Biochemist: What stands out at this site is a single acidic residue, a glutamate, on a surface otherwise dotted with arginines. The target is the DUF861 domain-containing protein from Pigmentiphaga aceris, and the binder is a nanobody. Here are the two starting sequences.

Target: MPVTVLSQTSTVALPEDGPLLASLTDPASRTGTLHIPLEGAGDNRTGVWECTPGRFARQLKNAELMHIVAGSCTFTPEGGEPHAISAGDTLFFPAHTRGMWEIHQTLRKVFVVFADIPEQ

Starting nanobody: QVQLQESGGGLVQAGGSLRLSCAASGSIFRDTWPGWYRQAPGKQRELVAVILTKMAAYADSVKGRFTISRDNAKNTVYLQMDSLRPEDTAVYYCNAERFRGRQRFYWGQGTQVTVSS

Structural biologist: That glutamate is the target's E78, and its arginine neighbours are R55, R58 and R98. In the starting model, the binder's T53 hydrogen-bonds to E78 and its D60 forms a salt bridge with R55. Greasy binder residues cover A57 and the loop from L21 to L24. Numbers simply count along each chain, not by an antibody scheme. Structures and binding effects alike come from a structure prediction model scoring the interface; nothing here is measured.

Biochemist: Start with L52H, in CDR2. The binder's L52 lies against the target's A57. Does the L52H variant retain less affinity for the target than the reference, which for now is the starting design?

Structural biologist: Yes, it is predicted to retain far less, so the reference keeps L52. The model finds no reliable placement for H52. A likely reason is that a polar ring is a poor substitute for a compact, greasy side chain against an alanine.

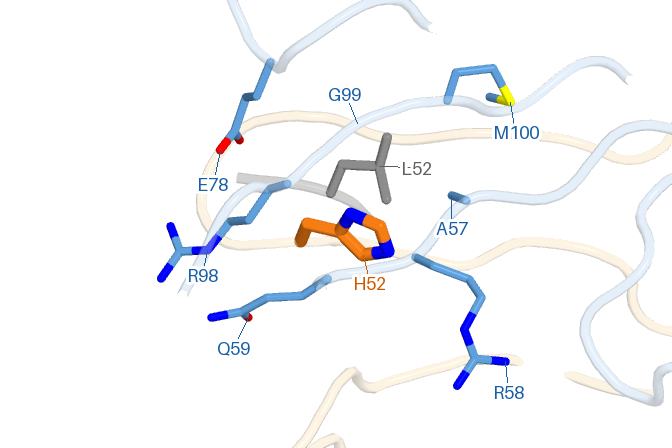
Close-up of L52H, with the old side chain gray, the new one orange and the target's A57, R58, Q59, E78, R98, G99 and M100 in blue. Each close-up shows one of several predicted models, with close polar atoms joined by dashes; the text follows the consensus of the predictions, so the two can differ.

Biochemist: Next is K54V, also in CDR2. K54 makes only slight contact with the target's E78. Is the K54V variant a stronger binder?

Structural biologist: Yes, stronger by prediction, and V54 joins the reference. V54 now lies against E78 and hydrogen-bonds to it through its own backbone. Giving up a lysine opposite a glutamate sounds costly, but the lysine was hardly using that charge, and shedding a positive charge near so many arginines may help.

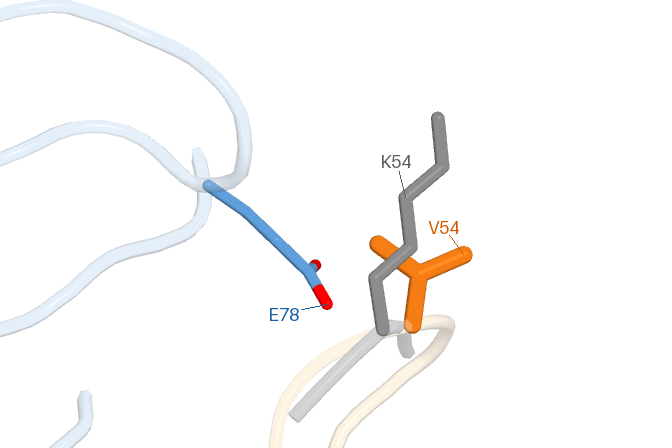
Close-up of K54V beside the target's E78.

Biochemist: With V54 in place, take A59V, at the end of CDR2. A59 just grazes the target's L24. Does the A59V variant weaken or strengthen the association of the binder with the target?

Structural biologist: It weakens it, according to the model, and A59 stays. V59 actually makes fuller contact with L24, so the contacts don't explain the loss. Perhaps the added bulk is awkward in this spot.

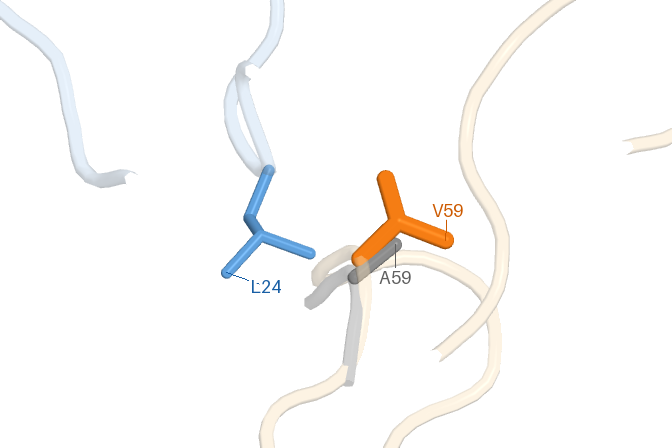
Close-up of A59V beside the target's L24.

Biochemist: Two positions earlier, A57G. The binder's A57, not to be confused with the target's A57, lightly touches the target's L24 and M100. Does A57G make the binder–target association less stable?

Structural biologist: No, the association is predicted to become more stable, and G57 enters the reference. G57 keeps the same light touches. The gains are next door: V50 now meets L24, and L52 reaches R98 and G99. A smaller residue may let its neighbours settle closer.

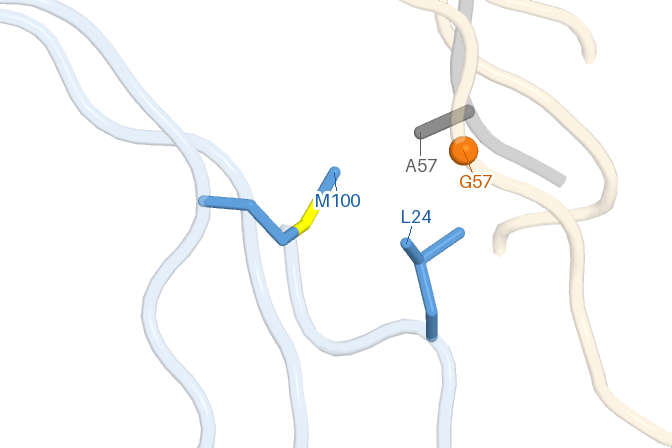
Close-up of A57G beside the target's L24 and M100.

Biochemist: Now A59V again, this time with G57 alongside. Here A59 brushes the target's L24 and R55. Does this variant retain less affinity than the reference?

Structural biologist: Yes, it is again expected to retain less, and A59 stays. V59 only grazes L24 and no longer touches R55. Added size remains the simplest suspect, since valine is disfavored in both backgrounds.

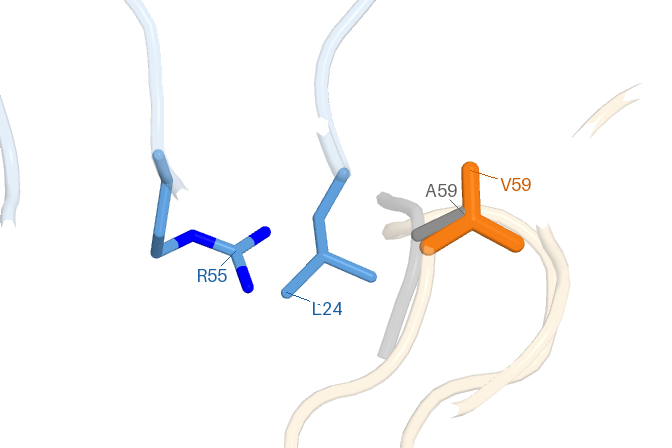
Close-up of A59V in the G57 background, with the target's L24 and R55.

Biochemist: Back to position 52 with L52Y. L52 now lies against the target's E78, R98 and G99. Is the L52Y variant a stronger binder?

Structural biologist: No, it's a much weaker binder in the prediction, so L52 remains. Y52 does gain contacts, touching A57 as well and hydrogen-bonding through its side chain to the backbone of R58. Meanwhile V50 loses L24, T53 loses its hydrogen bond to E78, and F105 loses L21. The larger ring probably disturbs its surroundings more than its own contacts repay.

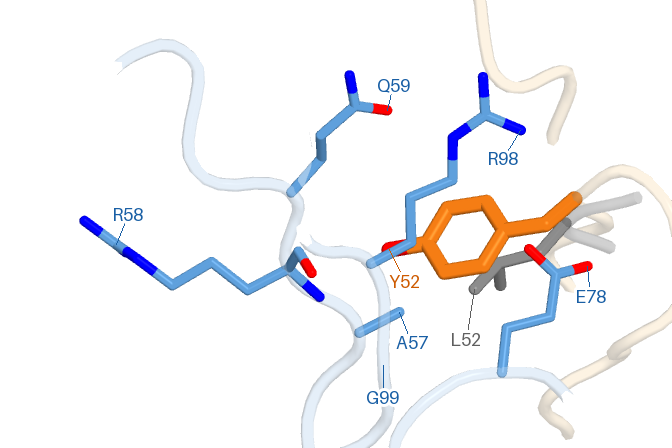
Close-up of L52Y with the target's A57, R58, Q59, E78, R98 and G99.

Biochemist: Consider M55F, in the same loop. M55 touches the target's E78 and M100, and its backbone hydrogen-bonds to E78. Does the M55F variant weaken or strengthen the association?

Structural biologist: It weakens it greatly, by the model's estimate, and M55 stays. F55 keeps both interactions with E78 but loses M100. Elsewhere, V50 comes away from L24 and F105 from L21. A stiff aromatic ring may fit less well here than a flexible methionine.

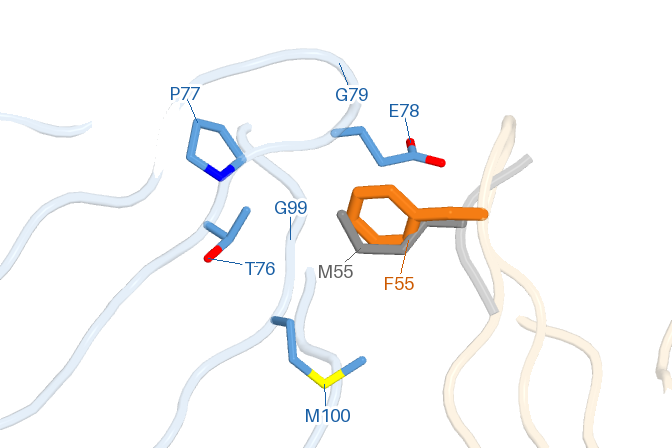
Close-up of M55F with the target's T76, P77, E78, G79, G99 and M100.

Biochemist: Then V50E, at the start of CDR2, where V50 rests against the target's L24. Does V50E make the association less stable?

Structural biologist: Yes, the association is predicted to become far less stable, and V50 is kept. E50 only skims A22, L24 and A57. New backbone hydrogen bonds appear from D60 to L24 and from F99 to Q59, but M55 loses M100 and F105 loses L21. A charged side chain is likely unwelcome among such nonpolar neighbours.

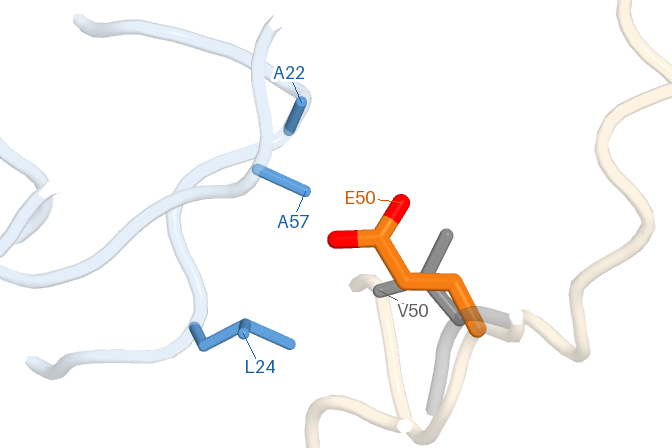
Close-up of V50E with the target's A22, L24 and A57.

Biochemist: Moving to CDR1, W33M. W33 packs against the target's R58, Q59 and R98. Does the W33M variant retain less affinity than the reference?

Structural biologist: No, it is predicted to hold more, and M33 goes into the reference. M33 touches A57, R58 and Q59 but gives up R98. V54's side chain also eases off E78, and the binder's R70 now sits near R98, like charge facing like. The contacts don't plainly account for the gain; a slimmer, more flexible side chain may simply fit better.

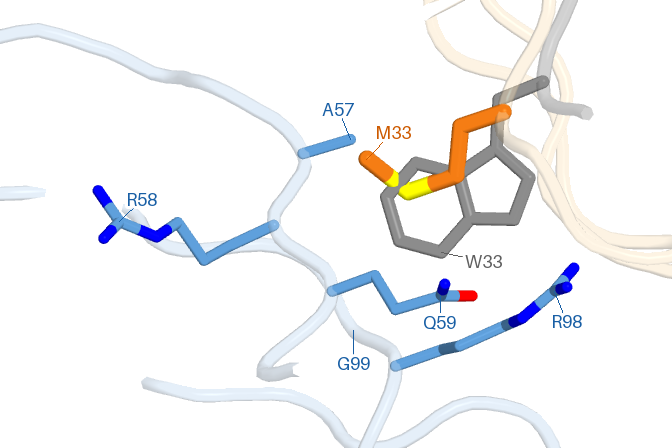
Close-up of W33M with the target's A57, R58, Q59, R98 and G99.

Biochemist: With M33 in place, look at CDR3 and F99I. F99 covers the target's Q59 and K61. Is the F99I variant a stronger binder?

Structural biologist: No, it is expected to bind about as well, and the reference keeps F99. I99 stays on Q59 but trades K61 for H96. The binder's K63 also moves out of range of R55, easing a like-charge pairing. An aromatic ring doesn't seem essential here.

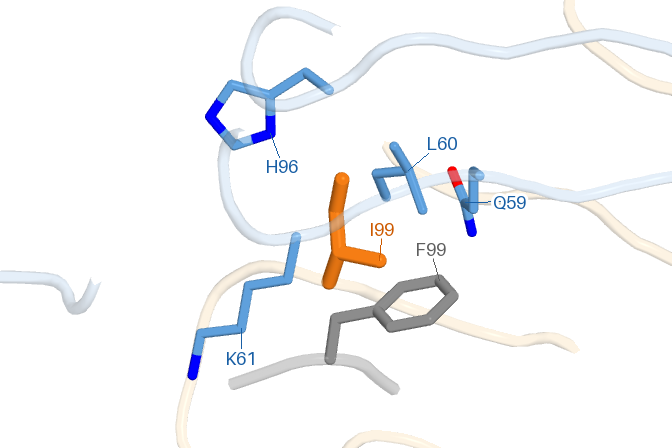
Close-up of F99I with the target's Q59, L60, K61 and H96.

Biochemist: Further along CDR3 is R104T. R104 has no lasting contact with the target. Does the R104T variant weaken or strengthen the association?

Structural biologist: It does neither, as far as the model can tell, and R104 stays. T104 makes no lasting contact either. F99 does lose Q59, with no visible penalty. The residue probably sits too far from the target to matter much.

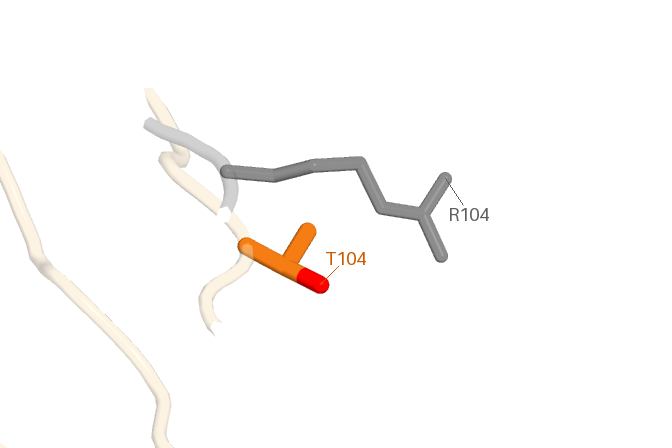
Close-up of R104T, with no target residue near enough to be drawn.

Biochemist: What about R30Y, in CDR1? R30 just brushes the target's R98. Does R30Y make the association less stable?

Structural biologist: No, predicted stability is about the same, and R30 stays. Y30 brushes R98 just as lightly. Removing a positive charge near an arginine might have helped, but the contact is probably too slight for that to show.

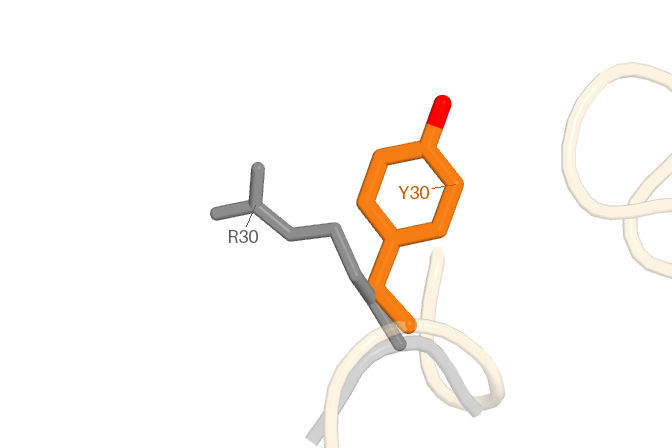
Close-up of R30Y, with no target residue near enough to be drawn.

Biochemist: Position 99 again, now F99T. F99 still covers the target's Q59 and K61. Does the F99T variant retain less affinity than the reference?

Structural biologist: No, it is predicted to retain the same, so F99 stays. T99 touches Q59, L60 and K61 and hydrogen-bonds to H96. The binder's E97 adds a backbone hydrogen bond to Q59, and its R100 lies against H96. These polar contacts may make up for the lost aromatic surface.

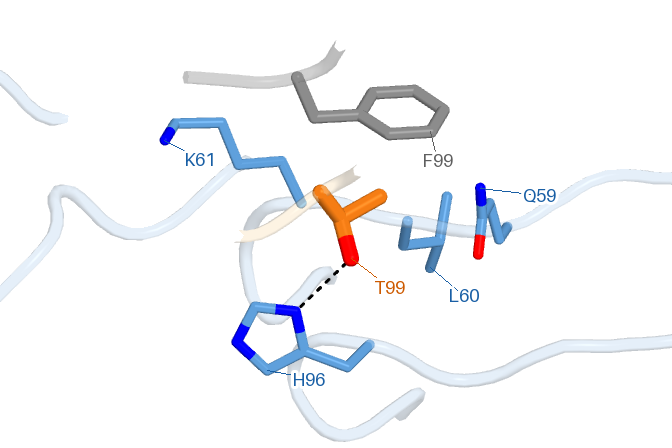
Close-up of F99T with the target's Q59, L60, K61 and H96.

Biochemist: In CDR1, T32D puts an acid near the target's R98, which T32 only grazes. Is the T32D variant a stronger binder?

Structural biologist: No, it is modelled as binding about as well, and T32 is kept. D32 does hydrogen-bond to R98, but through its backbone; no salt bridge appears. That may be why the new charge brings no visible benefit.

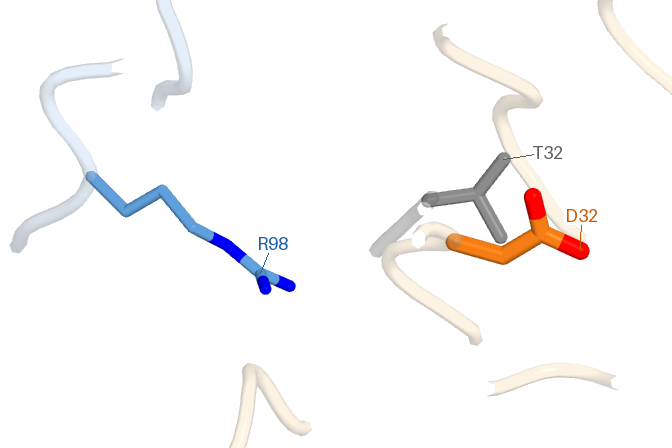
Close-up of T32D beside the target's R98.

Biochemist: Position 50 once more, with V50L. V50 now touches the target's L24 and A57. Does the V50L variant weaken or strengthen the association?

Structural biologist: It weakens it, on the model's reckoning, and V50 stays. L50 keeps A57 but loses L24, while F99 loses K61. Leucine is just as greasy as valine, so its extra size is the likelier problem.

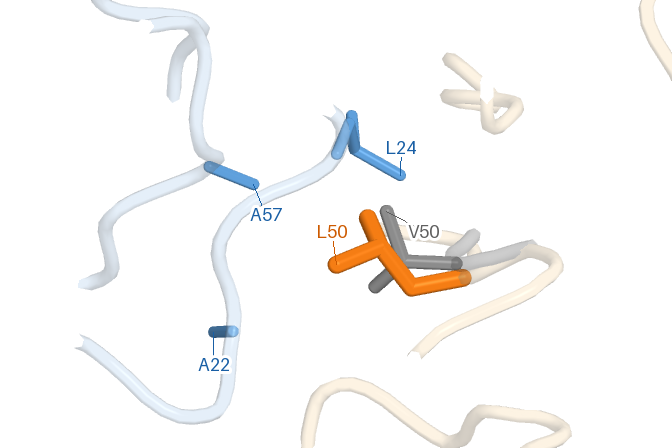
Close-up of V50L with the target's A22, L24 and A57.

Biochemist: And L52I. L52 lies against the target's A57, E78, R98 and G99. Does L52I make the association less stable?

Structural biologist: No, stability is predicted to be about the same, and the reference keeps L52. I52 touches the same four residues. T53 loses a hydrogen bond to R98, while R70 no longer crowds that arginine, so the two changes may offset each other. Isoleucine is close to leucine in size and greasiness, which fits the result.

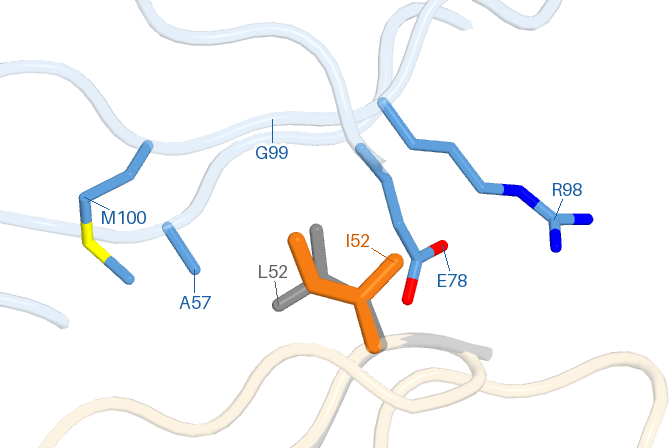
Close-up of L52I with the target's A57, E78, R98, G99 and M100.

Biochemist: So which design ends up best?

Structural biologist: The one carrying K54V/A57G/W33M, predicted to bind far better than the starting nanobody.

Final nanobody: QVQLQESGGGLVQAGGSLRLSCAASGSIFRDTMPGWYRQAPGKQRELVAVILTVMAGYADSVKGRFTISRDNAKNTVYLQMDSLRPEDTAVYYCNAERFRGRQRFYWGQGTQVTVSS

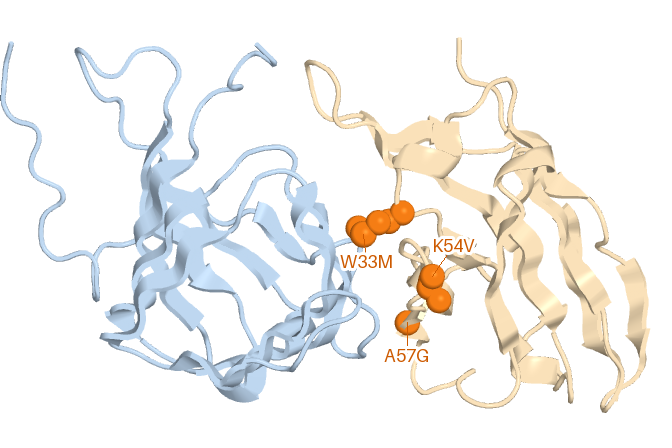
The whole final complex, target pale blue and binder pale orange, with the side chains that differ from the start shown as orange spheres.

Biochemist: What does this target want from a binder, then?

Structural biologist: Above all, a closely fitted CDR2. The predictions favor a mid-sized aliphatic residue at 52, where leucine and isoleucine do equally well and histidine or tyrosine costs a lot. Position 50 wants valine: leucine is somewhat too large, and glutamate is far worse. Methionine suits 55 much better than phenylalanine. Small residues belong at 57 and 59, with glycine favored over alanine at 57 and alanine over valine at 59. At 54, valine beats lysine, even facing E78.

Biochemist: And outside that loop?

Structural biologist: At 33, methionine is favored over tryptophan. Position 99 accepts phenylalanine, isoleucine or threonine, and the single swaps tried at 30, 32 and 104 change little. T53's hydrogen bonds to E78 and D60's salt bridge with R55 look worth keeping, as do Y37 and W107 against L21 and L47 against A22 and L24, though none of these was varied. What to avoid is bulky rings at 52 and 55, a charge at 50, and the assumption that more contacts mean tighter binding: L52Y gains several and is still predicted to be much weaker.